Side-chain replacements in a nanobody against a peptidyl-prolyl cis-trans isomerase

Sequence of the target, a peptidyl-prolyl cis-trans isomerase: MVQALQTLLPARILPQCPAMVSPTVFFNIAVDGEPLGRVSFELFADKFPKTAENFRAPSTGEKGFGYEVSCFHRIIPGFMCQGGDFTRHSGTGGKSIYGEKFDDENFILKHTGPGILSMANAGPNTNGSQFFICAAKTEWLDGKHVVFGKVKEGMNVVEAMERLGSRHGKTSKEITVADCGQI

Starting nanobody, numbered sequentially along the chain: EVQLVESGGGLVQPGGSLRLSCAASGFTVDDYDMAWFRQAPGKEREGVSGIDEGGSDTYYADSVKGRFTISSDNAKNTVYLQMNSLRPEDTAVYYCARLVGFSPGPNLEDFAPYWGKGTLVTVSS

Modelled complex:
């Protein structure tokens, strides 16, 4: 007798909500146009559906804009790598898929160490498209920046990017998302 | 252990001056970017001034520009905030911080993992 894959369903006659799969996106990083490597991110869509989607969609380019060819404009060794300004390419721009900006979704996750993916902002409820990848524990940002994912693979690539930054955030070479998408 | 101890606060009349000091221990001030913040009663904490390692680049909030001067003395391992032409709205607890990076602008607090306990400045007649 072949037991159906859904034999563990509860006795209720209504269907259960489909299982949510955490999206994985990748960035292929280039330094002065030369490939450095791939970074992939796990996005916590179950707890951050709005914020995760705001990162996922520009990573695929499906809305006609996004992270492809964008740069990491601020990298500070021992702190973080920041990017995602695909409108002004300077740290002064970016936009969300919901409009110019959107609210902080929640602060249930903390900045616990290297590889944390979090939203950059200009104060409360000002999320656009800019984000940062932590290079260290950054607990003083807890409750101020929305953590919504983490590096899944390629932390060695992030570490190489980190070495190209400076204390003032300027990079010694141009660091770009040469290609990106959803896995 | 990183420690920052602020001093020099007190009661001063409008138009007066104070110099705040931040004595650092556990690190060499010249090797790091440093900043002053303040928090007025009932208000959010705000960046006041910052100075990069070596002292060559500085930041001032618009509200204090031209009245406040940040400086450092590497021999004493100390950062200063000279506050001139003080106003009642400058009343606050002033904090010294060591930064993980220096990015002039309004988001300076995002760069500040280490803080002192603060020194109270009261500007009142």
């Amino acid at each position: 007798m072949v037991q159906a894959l859904q034999t563990l369903l509860p006795a209720r006659i209504l269907p259960q909500c489909p299982a949510m799969v955490s999206p994985t996106v990748f960035f292929n990083i280039a330094v002065d146009g030369e490939p450095l490597g791939r970074v992939s991110f796990e996005l916590f869509a179950d707890k951050f559906p709005k914020t995760a989607e705001n990162f996922r969609a520009p990573s695929t380019g499906e809305k006609g804009f996004g992270y492809e060819v964008s740069c990491f404009h601020r990298i500070i060794p021992g702190f973080m790598c920041q990017g995602g300004d695909f409108t002004r390419h300077s740290g002064t721009g970016g936009k969300s898929i919901y409009g110019e900006k959107f609210d902080d979704e929640n602060f249930i996750l903390k900045h616990t160490g290297p590889g944390i993916l979090s939203m950059a902002n200009a104060g409360p409820n000002t999320n656009g498209s800019q984000f940062f990848i932590c290079a260290a524990k950054t607990e003083w940002l807890d409750g101020k920046h929305v953590v919504f994912g983490k590096v899944k693979e390629g932390m060695n690539v992030v570490e190489a990017m980190e070495r190209l930054g400076s204390r003032h955030g300027k990079t010694s070479k141009e660091i770009t998302v040469a290609d990106c998408g959803q896995i | 252990e990183v420690q920052l101890v602020e001093s020099g606060g007190g009661l001063v009349q409008p138009g007066g001056s104070l110099r705040l000091s931040c004595a650092a221990s556990g690190f060499t001030v010249d090797d790091y970017d440093m900043a002053w913040f303040r928090q007025a009663p009932g208000k959010e904490r705000e960046g006041v001034s910052g100075i990069d390692e070596g002292g060559s680049d500085t930041y001032y909030a618009d509200s204090v520009k031209g009245r406040f001067t940040i400086s450092s003395d590497n021999a004493k391992n100390t950062v200063y905030l000279q506050m001139n032409s003080l106003r009642p709205e400058d009343t606050a607890v002033y904090y010294c911080a060591r930064l993980v990076g220096f990015s002039p602008g309004p988001n300076l607090e995002d760069f500040a993992p280490y803080w002192g306990k603060g020194t109270l400045v009261t500007v009142s007649s």

Every structure and outcome here was predicted by computation, and none was measured.

Variant 1 changed the binder's asparagine 107 to arginine in CDR3, where Asn107 had only grazed the target's Asn121 and Ala122. It was about level with the starting design by the score and was not kept. The arginine lay against target Ala122 and Gly123, a loop contact that apparently added little.

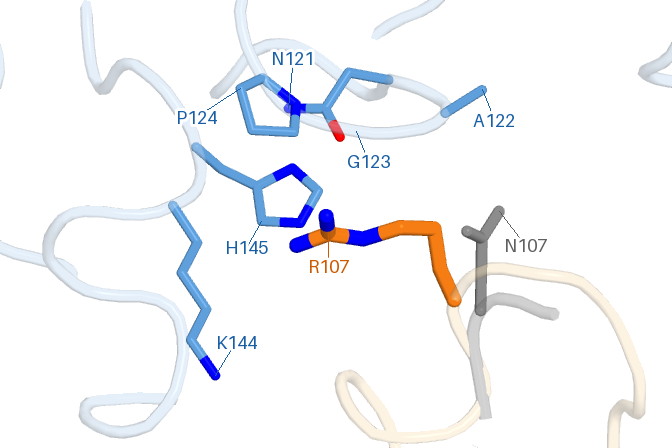
Asparagine 107 to arginine near target Asn121, Ala122 and Gly123, with the old side chain gray, the new one orange and target residues blue. These views use one predicted model apiece and draw its polar contacts as dashes; the description keeps to bonds found in a majority of the models.

Variant 2 changed aspartate 52 to leucine in CDR2, and phenylalanine 102 to lysine and alanine 112 to valine in CDR3. Phe102 had rested on the target's His168 and made a backbone-to-backbone hydrogen bond with its Arg167. Asp52 had brushed that histidine, and Ala112 the target's Trp140. A far weaker binder was expected, and no reliable bound structure emerged. Losing an acid and adding a lysine near Arg167 may have been electrostatically unfavorable, though no replacement was tested separately.

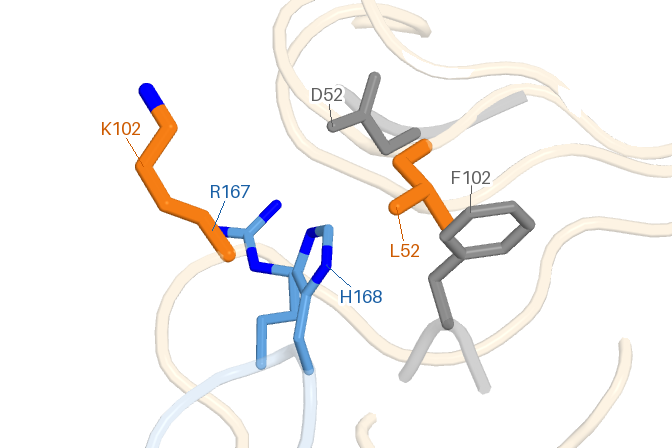
Phenylalanine 102 to lysine and aspartate 52 to leucine, overlaid on the earlier pose by target Arg167 and His168.

Variant 3 combined aspartate 52 to tyrosine, at the edge of target His168, with valine 100 to isoleucine and phenylalanine 111 to glutamate in CDR3. Val100 had sat against the target's Phe79 and Trp140, and Phe111 against its Arg74, Ile76 and Phe79. The variant was far inferior by the score and could not be placed with confidence. Burying a carboxylate on a largely nonpolar patch was a plausible cause.

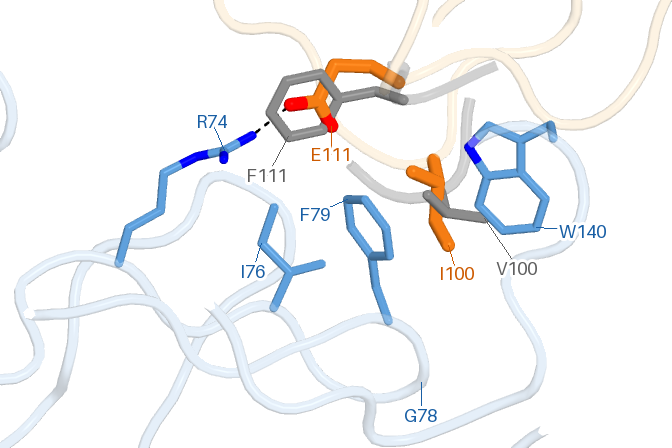
Phenylalanine 111 to glutamate and valine 100 to isoleucine, with target Arg74, Ile76, Phe79 and Trp140.

Variant 4 changed glutamate 53 to valine in CDR2. Glu53 had lain along the target's Arg167 and formed a salt bridge with it. Predicted binding was essentially unchanged, so the starting design stayed. Valine kept the packing without the charge, suggesting that this salt bridge was dispensable.

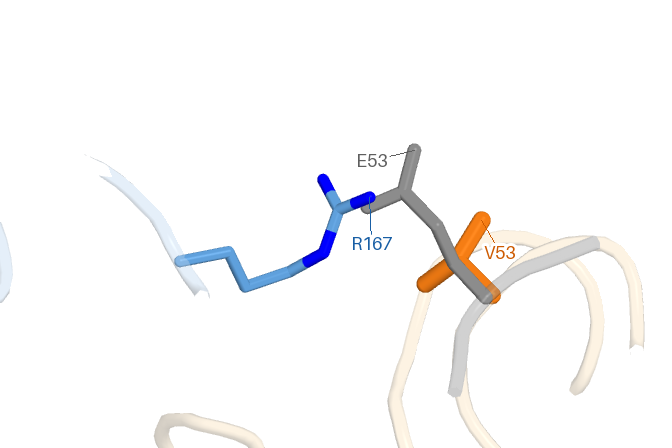
Glutamate 53 to valine beside target Arg167.

Variant 5 changed phenylalanine 111 to glycine, removing the ring that had covered target Arg74, Ile76 and Phe79. It was expected to be a much weaker binder, and its position on the target became uncertain. This lone replacement implied that position 111 needed a side chain to fill the hydrophobic patch, although glycine could also have loosened the loop.

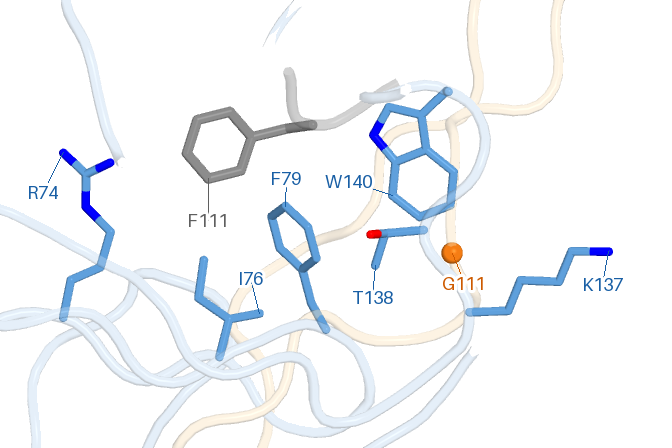
Phenylalanine 111 to glycine, overlaid on the earlier pose by target Arg74, Ile76 and Phe79.

Variant 6 changed glutamate 53 to tyrosine, glycine 101 to tyrosine and serine 103 to tryptophan. Glu53 had paired with the target's Arg167, Gly101 had just reached its Ile76 and Arg167, and Ser103 had hydrogen-bonded to its Arg74. By the score, the result was greatly inferior. No trustworthy complex was obtained, perhaps because large rings crowded the space that two small CDR3 residues had occupied.

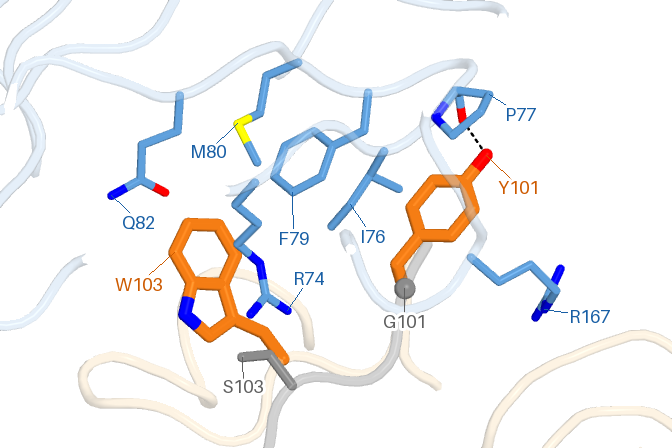
Glycine 101 to tyrosine and serine 103 to tryptophan, near target Arg74, Ile76 and Arg167.

Variant 7 changed glutamate 53 to arginine, valine 100 to proline and serine 103 to tyrosine. The old residues had met, respectively, the target's Arg167, its Phe79 and Trp140, and its Arg74. This too was expected to be a far weaker binder, with no dependable placement. Repulsion between arginines, a backbone constrained by proline or crowding by tyrosine could each have contributed.

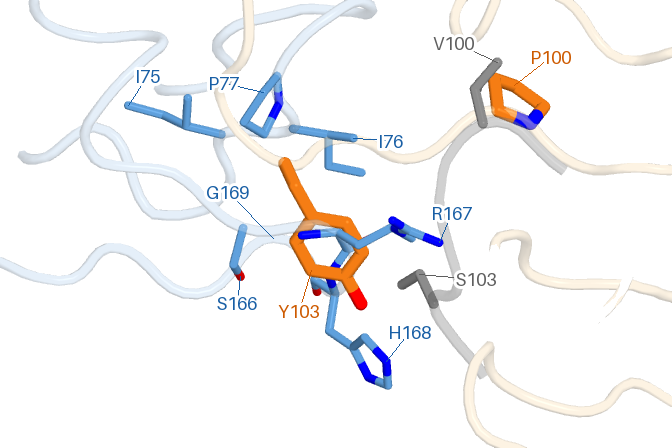
Serine 103 to tyrosine and valine 100 to proline, overlaid on the earlier pose by target Ile76, Arg167 and His168.

Variant 8 changed tyrosine 32 to glutamine in CDR1, with glutamate 109 to phenylalanine and phenylalanine 111 to arginine in CDR3. Tyr32 had no lasting target contact, Glu109 had a salt bridge to target Lys144, and Phe111 covered the patch around target Phe79. The combination proved far inferior by the score, and its binding mode was unresolved. One likely difficulty was a positive charge on nonpolar surface beside the target's Arg74.

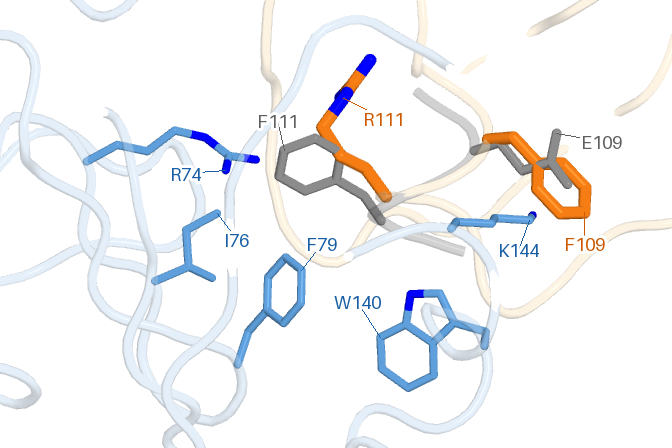
Phenylalanine 111 to arginine and glutamate 109 to phenylalanine, with target Arg74, Phe79 and Lys144.

Variant 9 changed aspartate 33 to glutamate in CDR1, serine 103 to aspartate and asparagine 107 to leucine. On the target, Asp33 had leaned on Arg167, Ser103 had bonded to Arg74, and Asn107 had skimmed Asn121 and Ala122. A weaker binder was expected. Asp103 made a salt bridge with Arg74, and binder Phe102 gained a backbone hydrogen bond to target His168. However, Glu33 only grazed Arg167 and His168, and Leu107 had no steady partner. Those losses may have outweighed the new bonds.

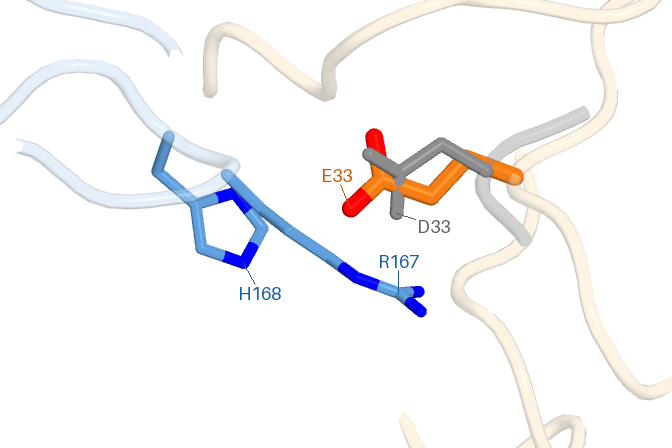
Aspartate 33 to glutamate near target Arg167 and His168.

Variant 10 changed phenylalanine 111 to glutamate, alanine 112 to tryptophan and proline 113 to isoleucine. Phe111 had covered target Arg74, Ile76 and Phe79, while Pro113 had pressed on target Trp140 and Ala112 had touched it lightly. The score marked this variant as far inferior, and no convincing complex formed. Charge at 111 was again suspect, but added bulk and the loss of proline could also have distorted the loop.

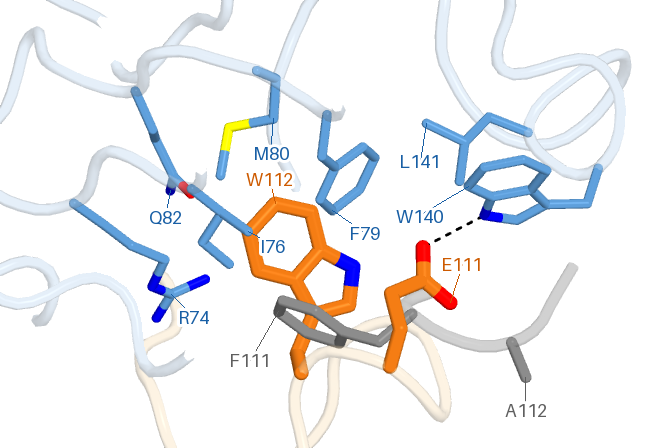
Phenylalanine 111 to glutamate and alanine 112 to tryptophan, with target Ile76, Phe79 and Trp140.

Variant 11 changed aspartate 52 to serine, glutamate 53 to aspartate and phenylalanine 102 to leucine. All three old residues had faced the target's Arg167 and His168 loop, with Glu53 on the arginine and Phe102 on the histidine. The variant was expected to be a weaker binder. Leu102 kept the backbone bond to Arg167 but lost the packing on His168, while Ser52 and Asp53 made only glancing contacts. Thinner coverage of this loop probably cost more than binder Asn107 gained by settling on target Ala122.

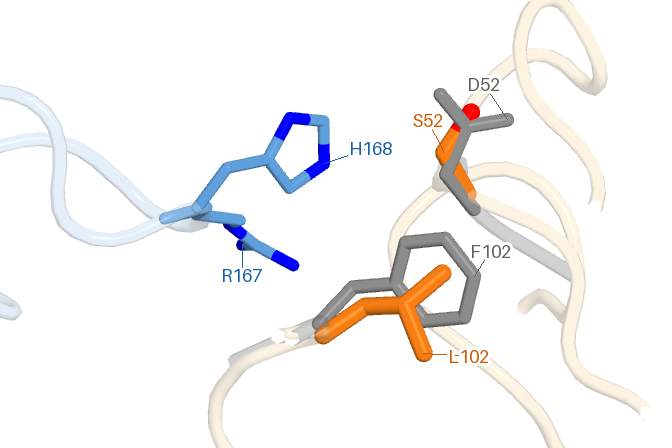
Phenylalanine 102 to leucine and aspartate 52 to serine, beside target Arg167 and His168.

Variant 12 changed only valine 100 to isoleucine, where the valine had met target Phe79 and Trp140. It was superior by the score and became the best design so far. Isoleucine touched the same two rings, and its extra carbon probably filled the space more fully. Elsewhere, binder Asp33 gained a hydrogen bond to target His168, and binder Phe102 lost its backbone bond to target Arg167. Variant 3 had therefore probably suffered from its other replacements.

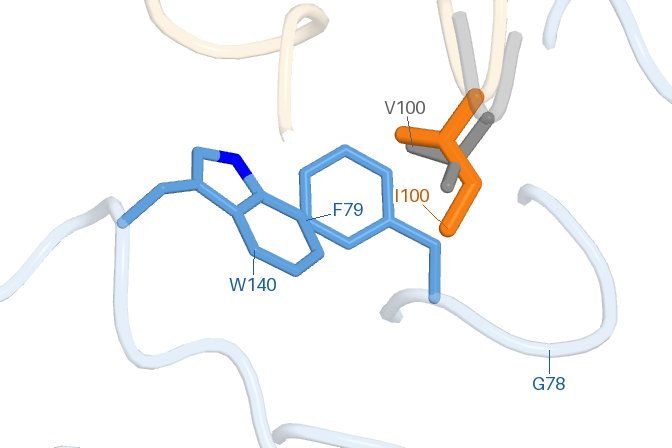
Valine 100 to isoleucine by target Gly78, Phe79 and Trp140.

Variant 13, built on the Ile100 design, changed aspartate 33 to leucine, removing the group bonded to target His168. It was expected to be a weaker binder than the best design so far. Leucine packed against target Arg167 and His168, and binder Phe102 recovered its backbone bond. Together with the glutamate in variant 9, this suggested a preference for a short acid here.

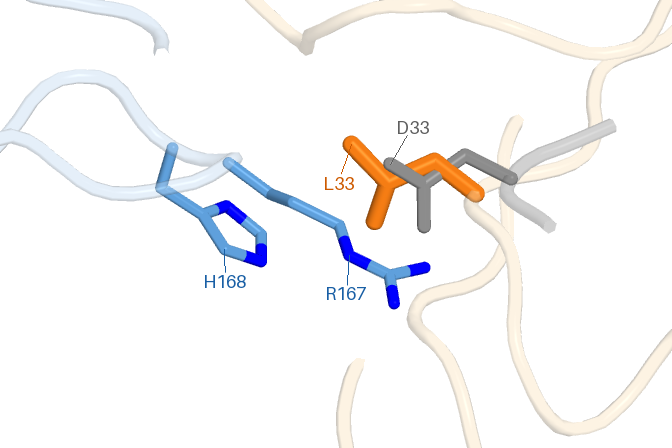
Aspartate 33 to leucine beside target Arg167 and His168.

Variant 14 changed serine 103 to asparagine, asparagine 107 to arginine and phenylalanine 111 to leucine. In the best design so far, Ser103 bonded to target Arg74, Asn107 bonded to the backbone of target Asn121 and lay on Ala122, and Phe111 covered its usual patch. The score was about even, and the variant was set aside. Asn103 packed on Arg74 and target His168 and bonded to the histidine's backbone, Arg107 rested on Asn121 and Ala122, and Leu111 kept only target Phe79. Binder Phe102 gained backbone bonds to the His168 loop, while binder Asp33 and Asp52 lost contacts there. Gains and losses seemed to cancel, and leucine was evidently tolerable at 111.

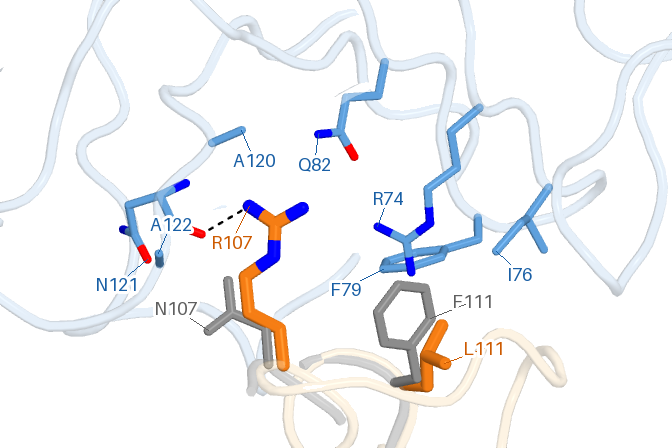
Asparagine 107 to arginine and phenylalanine 111 to leucine, with target Phe79, Asn121 and Ala122.

Variant 15 again changed serine 103 to asparagine and phenylalanine 111 to leucine, now with glutamate 53 to valine. The old residues had engaged, respectively, the target's Arg74, its Phe79 patch and its Arg167. A stronger binder was expected, and all three replacements were carried forward. Val53 lay on Arg167 and Leu111 on Phe79. Asn103 now hydrogen-bonded to both Arg74 and the backbone of target His168, a bridge that may have helped, though its share was not isolated. Binder Phe102 regained its backbone bond to Arg167, while binder Asp33 lost its bond to His168.

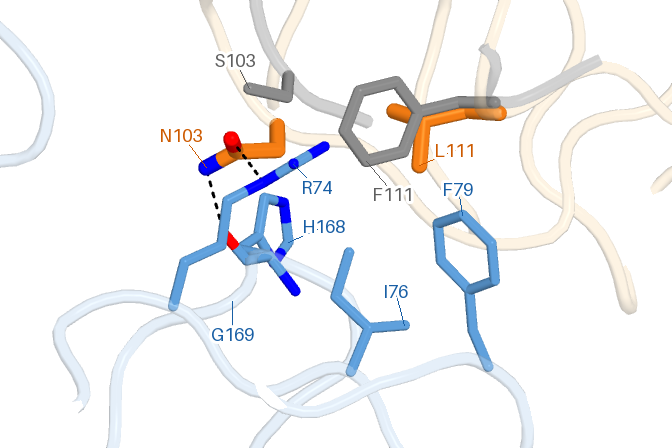
Phenylalanine 111 to leucine and serine 103 to asparagine, with target Arg74, Phe79 and His168.

Variant 16 changed aspartate 57 to serine in CDR2, and asparagine 107 to arginine and leucine 108 to phenylalanine in CDR3. Asp57 had brushed target His168, Asn107 had bonded to the backbone of target Asn121, and Leu108 had no regular target contact. The variant was superior by the score and replaced the best design so far. Arg107 packed on target Asn121 and Ala122, neither Ser57 nor Phe108 held a steady contact, and binder Glu109 lost its salt bridge to target Lys144. These contacts did not explain the gain.

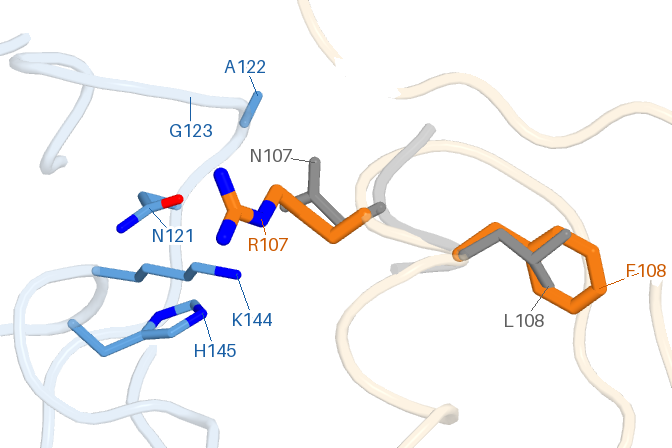
Asparagine 107 to arginine and leucine 108 to phenylalanine, near target Asn121, Ala122 and Lys144.

Variant 16 was the best overall, with a confidently modelled interface, and was expected to be a far stronger binder than the starting design. It carried the replacements Val53, Ser57, Ile100, Asn103, Arg107, Phe108 and Leu111.

Its sequence was: EVQLVESGGGLVQPGGSLRLSCAASGFTVDDYDMAWFRQAPGKEREGVSGIDVGGSSTYYADSVKGRFTISSDNAKNTVYLQMNSLRPEDTAVYYCARLIGFNPGPRFEDLAPYWGKGTLVTVSS

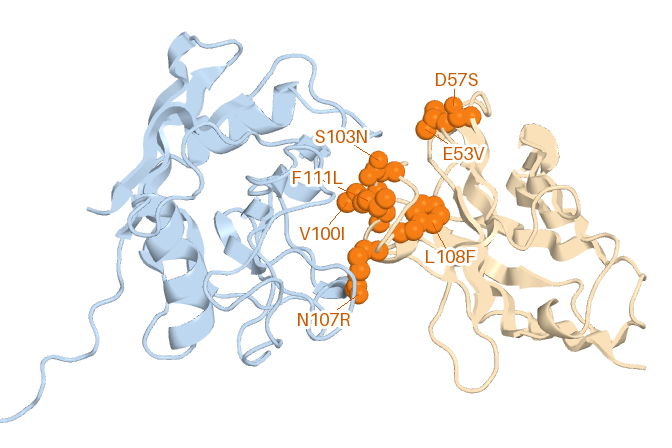
The final complex, with the target pale blue, the binder pale orange and side chains that differ from the start as orange spheres.

The predictions favored hydrophobic binder side chains on the target's Phe79 and Trp140: isoleucine at 100 and leucine or phenylalanine at 111, alongside the retained Pro113. Binder Asp110, never varied, hydrogen-bonded to target Trp140 and His145. At the target's Arg167 and His168, the favored design kept Asp33 and Asp52, both ending in salt bridges to the arginine, and Phe102 on the histidine, while valine sufficed at 53. A compact polar residue at 103, here asparagine, linked target Arg74 to His168.

The predictions argued against glycine at 111 and leucine at 33. Less firmly, since these replacements came in groups, they disfavored charge at 111, large rings at 101, 103 or 112, and new positive charge facing the target's Arg167.